Minibinder variants against a bacterial VOC family protein

The starting design is a 64-residue minibinder with three helices, set against a surface formed mostly by the strands of its target, a bacterial VOC family protein.

Target sequence: MTEQATAEATSTAGAPFEYAGNIVISVNVSNLEQSLAWYREALGCEEIYKLADYGWAEVATGTPGVSIGLGQTEDPKFEGGTTPTFGVKDIVAARAHLESKGARFDGDTYEIEGMVKLTTFYDPDGNPWMLAQSLEGANPSEN

Starting design: SDEEERRRRHRRRQIIRHVNAFLSFEGEKLSEEEIDRTVKKLISDMLKEGGFEEDFDDMLAEVR

Structure prediction before any mutation:
Amino acid sequence: MTEQATAEATSTAGAPFEYAGNIVISVNVSNLEQSLAWYREALGCEEIYKLADYGWAEVATGTPGVSIGLGQTEDPKFEGGTTPTFGVKDIVAARAHLESKGARFDGDTYEIEGMVKLTTFYDPDGNPWMLAQSLEGANPSEN
Amino acid sequence: SDEEERRRRHRRRQIIRHVNAFLSFEGEKLSEEEIDRTVKKLISDMLKEGGFEEDFDDMLAEVR
């Protein structure tokens, strides 16, 4: 068997950069357990994992590659409460493309050392979106 | 001032987005201890960058 060292990139015809194949719809909620039950009952979204100490859970939708992240917060309506986040293979390339199309970014791309790169951009109406690039070799410093 | 308060609200919103994105993409891979350490560092770093270091305890409570 030939080892398949394929790029795990999923690309759409005509895409200007490589998508990683997933999008997380981040949703602020006031009560995590209540929302987990609601999304399970209403939309069939089953829990993938939960980080109870950080009021966070991710649930699977019926659409491959699309998940919902539920983030518990005291003020769930702030910024409309929803921020879609695309996984990308090369955030530098994706950002360069978006900037060439006039997209406004909220500061520099942020790196959580060795783990992930993150950035926020806005559509013409000011709706926030994020890009995330997962990095290999994520062995964070123990402090 | 009204301007400082707007900047403070903006920074807090940025932090919440970054914490949520971090948890989305790395949370399943990491131990709870690593997540705790990383979230605290992220909050601290972003507050320092904005000049709002005094907000640390409030931001940590917000994302918990």
């Amino acid at each position: 068997m030939t080892e398949q060292a394929t790029a795990e990139a999923t690309s759409t015809a005509g895409a200007p950069f490589e998508y990683a194949g997933n999008i997380v719809i981040s949703v602020n909620v006031s009560n995590l357990e209540q929302s987990l039950a609601w999304y399970r009952e209403a939309l069939g979204c089953e829990e993938i994992y939960k980080l109870a100490d950080y009021g966070w859970a991710e649930v699977a939708t019926g659409t491959p590659g699309v998940s919902i992240g539920l983030g518990q917060t005291e003020d769930p309506k702030f910024e409309g409460g929803t921020t879609p986040t695309f996984g990308v293979k090369d955030i530098v390339a994706a950002r360069a493309h978006l900037e060439s199309k006039g997209a406004r970014f909220d500061g520099d791309t942020y790196e959580i050392e060795g783990m992930v790169k993150l950035t926020t951009f806005y559509d013409p109406d000011g709706n926030p979106w994020m890009l995330a690039q997962s990095l290999e070799g994520a062995n964070p410093s123990e402090n | 001032s009204d301007e400082e308060e707007r900047r403070r609200r903006h920074r807090r919103r940025q932090i919440i987005r970054h914490v949520n994105a971090f948890l989305s993409f790395e949370g399943e891979k990491l131990s709870e201890e690593e997540i705790d350490r990383t979230v605290k560092k992220l909050i601290s770093d972003m507050l320092k960058e904005g000049g709002f270091e005094e907000d640390f305890d409030d931001m940590l409570a917000e994302v918990r």

Helix 1 supplies most of the interface. Near its start, binder His10, Gln14 and Arg17 make polar contacts with target Asp106. Further along, binder His18 and Ala21 rest on target Leu118 and Met130, and binder Phe25 lies among target Val24, Thr85, Gly87 and Ala132. Helix 2 spans target Tyr54, Met115, Ile112 and Tyr110, while the end of helix 3 reaches target Tyr54 and Thr73.

All structures here are modeled, and every effect on binding is a prediction rather than a measurement. Each variant is made from, and compared with, the parent sequence, meaning the best binder up to that point.

1. Arg64→Gln leaves predicted binding about unchanged. The binder's terminal arginine lies against target Tyr54, and glutamine keeps that contact while adding a hydrogen bond to the same residue. A bond at a chain end, probably in competition with water, may be worth little. The parent sequence keeps Arg64.

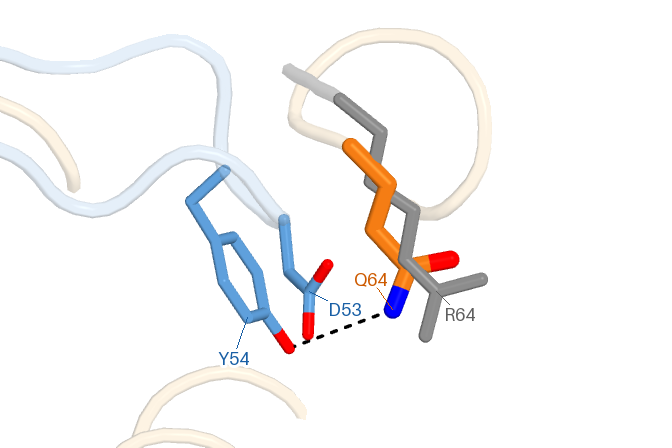
Arg64→Gln beside target Asp53 and Tyr54, with the old side chain in gray, the new one in orange and target residues in blue. Here and below, any dashes link polar atoms that lie close in one sampled model; some don't hold up in repeat predictions, and the text doesn't count them.

2. Arg37→Ser is expected to reduce affinity and is set aside. Binder Arg37, in helix 2, has no consistent target contact, and the variant cannot be placed reliably, so contacts do not explain the loss. Serine's lower tendency to form a helix is one possible cause.

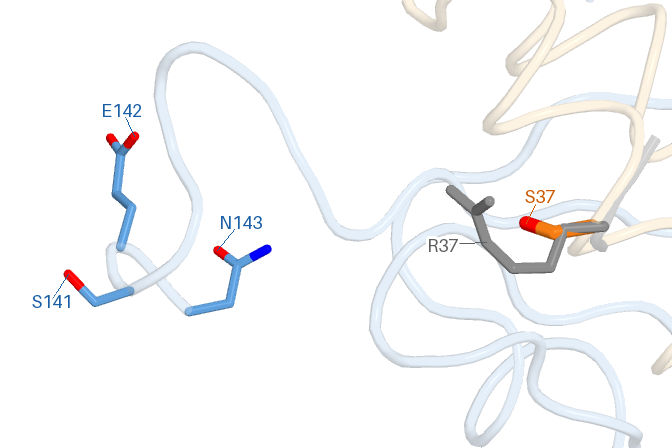
Arg37→Ser, shown with target Ser141, Glu142 and Asn143.

3. With Met46→Phe, predicted binding is improved. Both side chains reach from helix 2 to target Tyr110, but a rigid aromatic ring plausibly suits the tyrosine better than flexible methionine does. Nearby, binder Asp45 gains contact with the same tyrosine, and binder Thr38 replaces Leu42 against target Ile112. Phe46 enters the parent sequence.

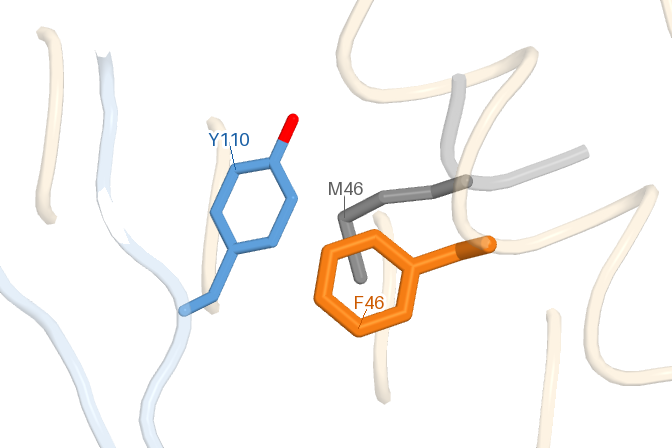
Met46→Phe next to target Tyr110.

4. His18→Trp is predicted to be very damaging. Binder His18 fits against target Tyr110, Leu118 and Met130, whereas the tryptophan variant has no dependable bound arrangement. The larger double ring probably overfills the space between helix 1 and the target's strands. His18 stays.

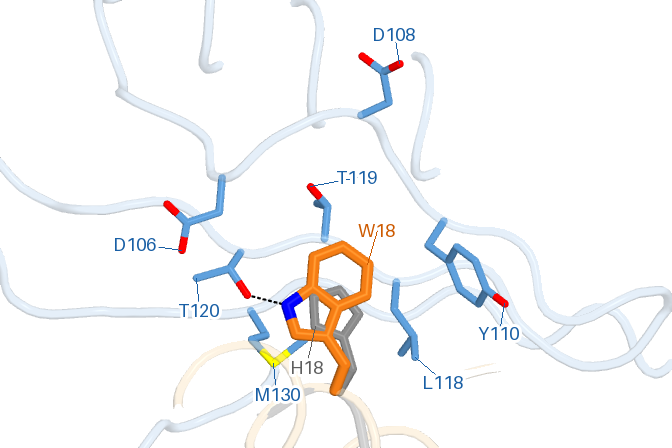
His18→Trp among target Asp106, Tyr110, Leu118, Thr120 and Met130.

5. The Asp45→Met variant is expected to be a weaker binder. In the parent sequence, this helix 2 aspartate both touches target Tyr110 and hydrogen-bonds to it. Methionine is a poor partner for a hydroxyl group, which may account for the loss, although the variant's position on the target is uncertain. Asp45 is retained.

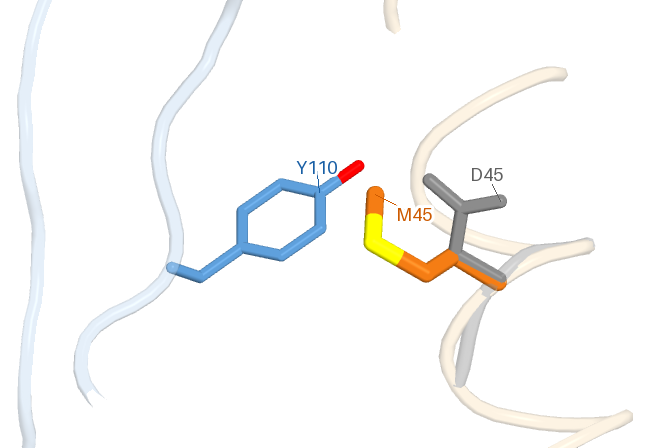
Asp45→Met near target Tyr110, with the variant overlaid on the earlier design's pose.

6. Leu42→Tyr is predicted to be tolerated, with no clear gain. This helix 2 position switches from target Tyr110 to Ile112. Binder Glu26 gains a hydrogen bond to target Ser134, but binder Asp45 loses its bond to target Tyr110, and several packing contacts are exchanged. The gains and losses appear to cancel, and Leu42 remains.

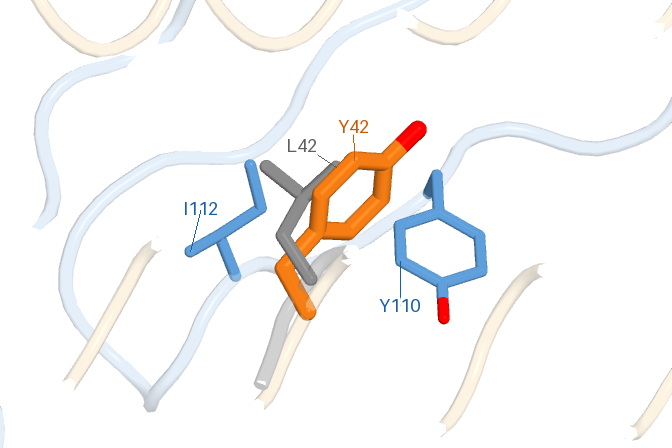
Leu42→Tyr with target Tyr110 and Ile112, the old binder superimposed on the new pose.

7. Ala21→Asp sharply reduces predicted binding and is dropped. The binder's alanine points its methyl group at target Leu118 and Met130. No trustworthy pose emerges with aspartate, likely because it would bury a negative charge against these hydrophobic side chains, giving up its hydration for little in return.

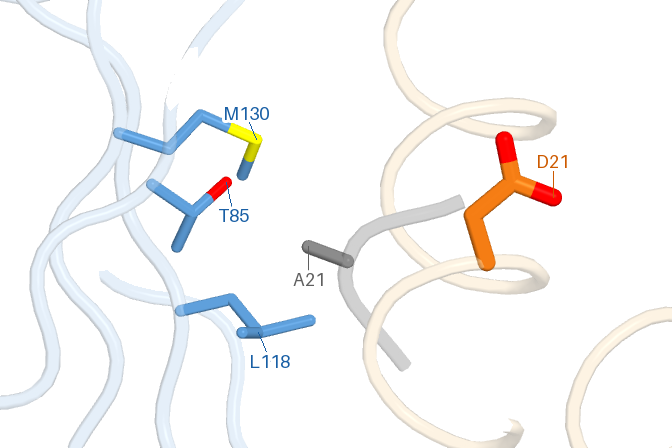
Ala21→Asp facing target Thr85, Leu118 and Met130, with the variant placed on the earlier design's pose.

8. Arg17→Lys + Phe46→Ile is expected to reduce affinity. Binder Arg17 rests on target Pro128 in the current parent sequence, and lysine extends that contact to target Thr83 and Thr120. Isoleucine, however, loses the contact that binder Phe46 makes with target Tyr110. That loss would fit variant 3, but the two effects cannot be separated, and neither edit is kept.

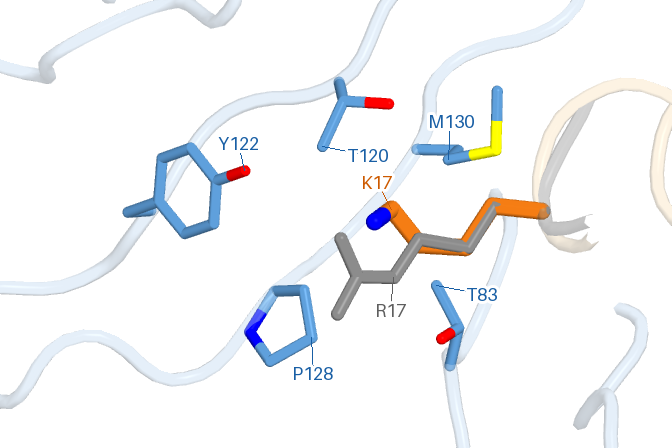
Arg17→Lys with target Thr83, Thr120 and Pro128, the old binder overlaid on the new pose.

9. His10→Arg is expected to give a much weaker binder. The histidine, early in helix 1, hydrogen-bonds to target Asp106. Arginine might seem a natural partner for an aspartate, yet the variant finds no reliable placement. Its length may be unsuitable, or its charge unwelcome in an already arginine-rich helix. His10 is preserved.

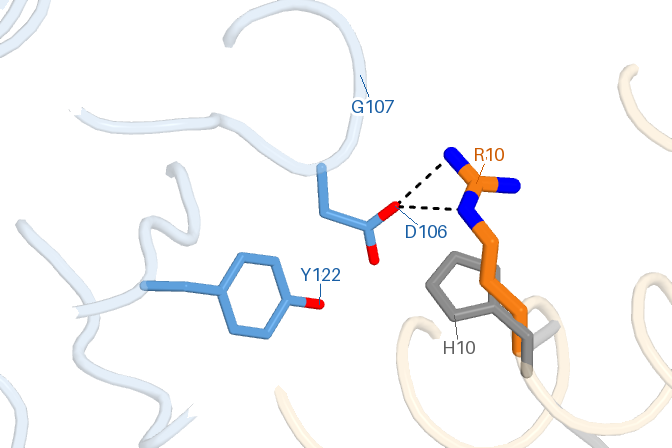
His10→Arg alongside target Asp106, Gly107 and Tyr122.

10. Leu23→Met + Glu28→Gly is predicted to be advantageous. Although both original helix 1 residues touch the target in the starting design, neither does so consistently in the parent sequence. Binder Met23 lies against target Tyr54 and Trp56, with a backbone hydrogen bond to target Tyr49, which binder Gly28 only grazes. Flexible methionine may adapt well to these rings, though either edit could supply the benefit. Both are carried forward.

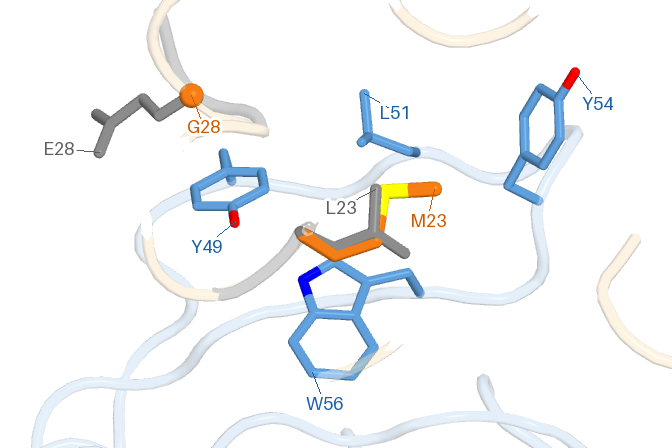
Leu23→Met + Glu28→Gly with target Tyr49, Leu51, Tyr54 and Trp56, the old binder superimposed on the new pose.

11. For Phe25→Ile + Lys29→Val, predicted binding is greatly reduced. Binder Phe25 nestles among target Asn22, Val24, Thr85, Gly87 and Ala132, and binder Lys29 forms a salt bridge with target Glu136. The variant cannot be positioned with confidence. Losing the ring, losing the charge and putting two β-branched residues into helix 1 could each contribute. The pair is discarded.

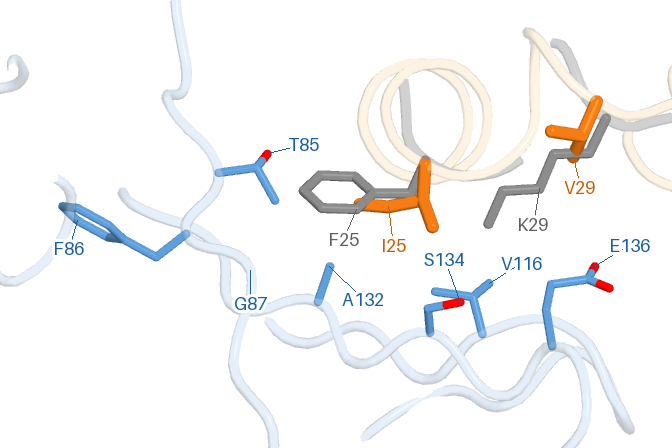
Phe25→Ile + Lys29→Val near target Thr85, Gly87, Ala132 and Glu136.

12. Phe22→Leu is predicted to be roughly neutral. Leucine meets target Ile112 as phenylalanine does, suggesting that this helix 1 position needs hydrophobic bulk more than an aromatic ring. Elsewhere, binder Arg17 gains a salt bridge to target Glu79 while binder Lys29 loses its bridge to target Glu136. The parent sequence keeps Phe22.

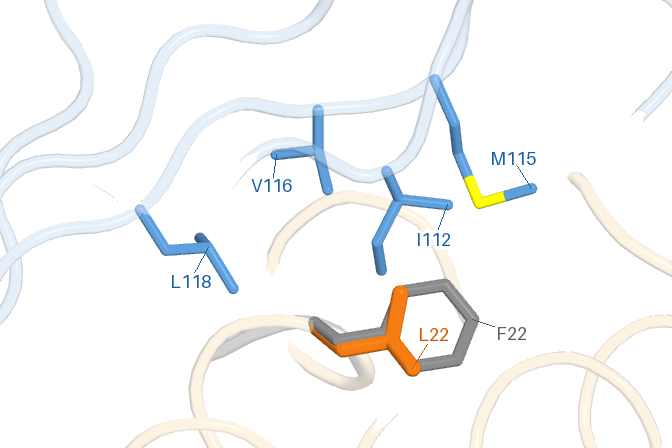
Phe22→Leu beside target Ile112, Met115, Val116 and Leu118.

13. Phe25→Leu is expected to reduce affinity severely. Leucine touches target Val116 and Ala132 but gives up the ring's contacts with target Asn22, Val24, Thr85 and Gly87. The swap tolerated at binder position 22 thus appears to leave this pocket underfilled. It also suggests that losing the ring could be enough to explain variant 11. Phe25 stays.

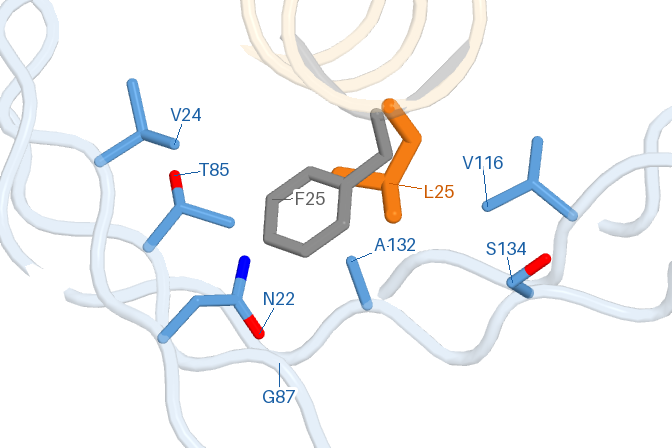
Phe25→Leu among target Asn22, Val24, Thr85, Gly87, Val116 and Ala132.

14. Gly27→Pro is predicted to be highly damaging and is not adopted. The binder's glycine only brushes target Tyr49 and Leu51. Proline makes fuller contact with that tyrosine, but binder Arg9, Arg13 and Glu26 lose touch with target Phe78, Glu79 and Val116, respectively. Because proline lacks the backbone NH used in helical hydrogen bonding, it probably distorts helix 1 and shifts its seating.

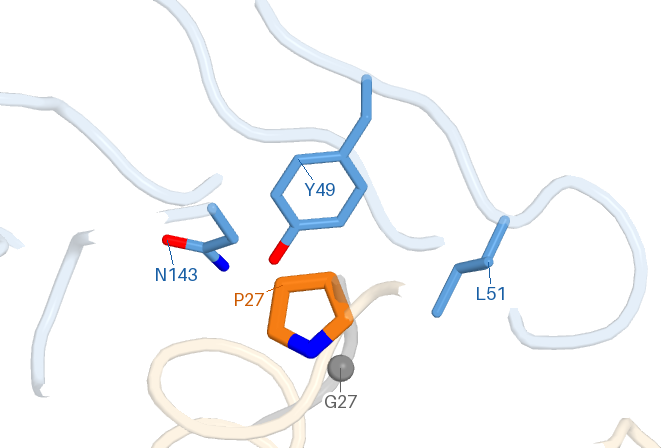
Gly27→Pro with target Tyr49, Leu51 and Asn143.

15. Ser24→Ala is expected to enhance affinity. Alanine keeps the contact with target Val24 and adds one with target Trp56, although the salt bridge from binder Lys29 to target Glu136 disappears. Removing a hydroxyl from a hydrophobic spot is a likely benefit, as is alanine's strong preference for helices. Ala24 joins the parent sequence.

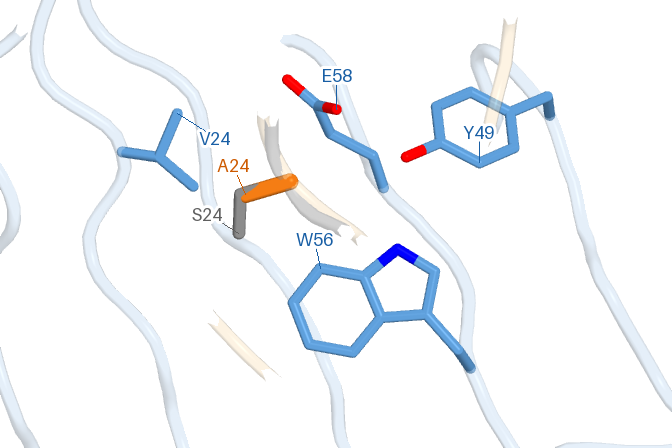
Ser24→Ala facing target Val24, Tyr49, Trp56 and Glu58.

16. The Arg13→His variant is expected to be a stronger binder. Arginine lies along target Glu79, whereas histidine meets target Phe78, as binder Ile16 now does too. Binder Arg12 loses its salt bridge to target Glu79, while binder Arg17 leaves target Pro128 to pair with both Glu79 and Asp106. The gain may come from ring contact, from the rearranged charges, or from both. His13 is carried forward.

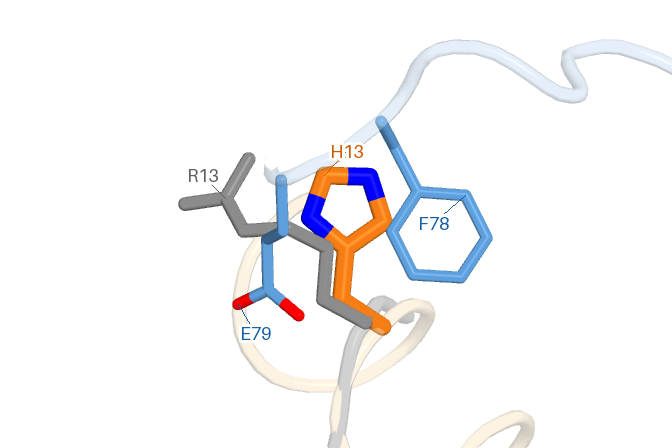
Arg13→His next to target Phe78 and Glu79.

17. With Asn20→Ile, predicted binding falls steeply. Binder Asn20 hydrogen-bonds to target Ser26 while resting against target Trp56, and the variant yields no convincing bound pose. Isoleucine cannot replace that bond, and its branched shape may fit poorly at this partly polar site. Asn20 is retained.

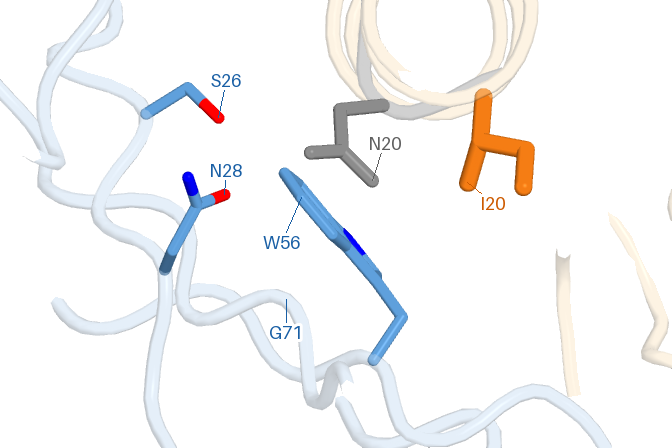
Asn20→Ile near target Ser26, Asn28, Trp56 and Gly71, with the variant overlaid on the earlier design's pose.

18. His13→Met + Arg17→Tyr is expected to make a far weaker binder. Methionine touches target Phe78 and Glu79, and tyrosine lies on target Thr83, Thr120 and Pro128, but the arginine's salt bridges and its hydrogen bond to Thr120 are gone. Binder Gln14 also loses its bond to target Asp106. The added packing seems unable to replace this polar network, though neither edit is tested alone. Neither is kept.

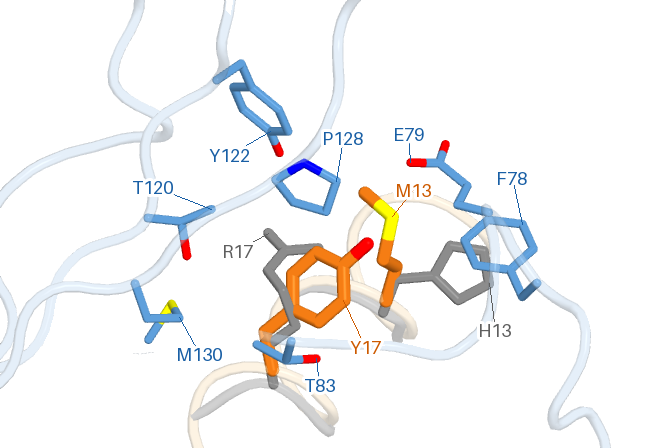
His13→Met + Arg17→Tyr with target Phe78, Glu79, Thr83, Thr120 and Pro128.

The best design overall is variant 16, which carries Arg13→His + Leu23→Met + Ser24→Ala + Glu28→Gly + Met46→Phe. Its predicted binding is greatly improved over the start, and its interface is modeled with confidence.

Final design: SDEEERRRRHRRHQIIRHVNAFMAFEGGKLSEEEIDRTVKKLISDFLKEGGFEEDFDDMLAEVR

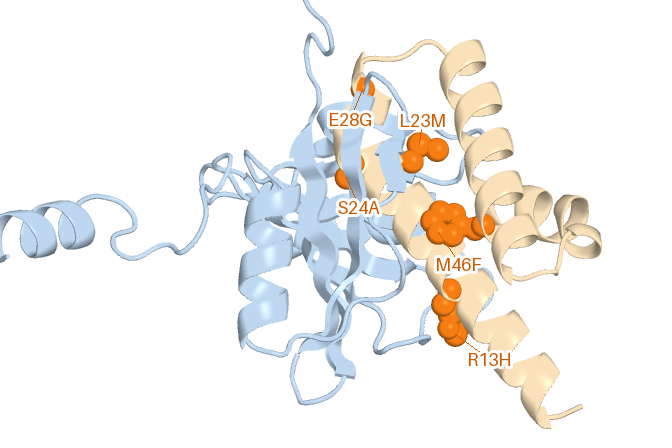
The whole final complex, with the target in pale blue, the binder in pale orange and side chains that differ from the start as orange spheres.

Against this target, the predictions favor a main helix with a closely fitted, largely hydrophobic face. Binder position 25 prefers phenylalanine for the pocket around target Val24, Thr85 and Ala132. Alanine suits binder positions 21 and 24, histidine suits 18, and either phenylalanine or leucine serves at 22. Binder Met23, favored together with Gly28, covers target Leu51, Tyr54 and Trp56.

They also favor specific partners around that face: binder Asn20 for target Ser26, binder His10 for target Asp106, and binder Arg17 for target Glu79 and Asp106, although Arg17 is only ever edited alongside another position. The target's flanking aromatic residues are best met by rings, with binder His13 on target Phe78 and binder Phe46 on target Tyr110, where binder Asp45 adds a hydrogen bond.

In the binder, the predictions argue against a buried charge at 21, an oversized ring at 18, an aliphatic replacement at 25, arginine at 10, and hydrophobic substitutes for the hydrogen-bonding residues at 20 and 45. They also disfavor proline at 27 and serine at 37, which suggests that sound helices matter even where direct contact with the target is slight or absent.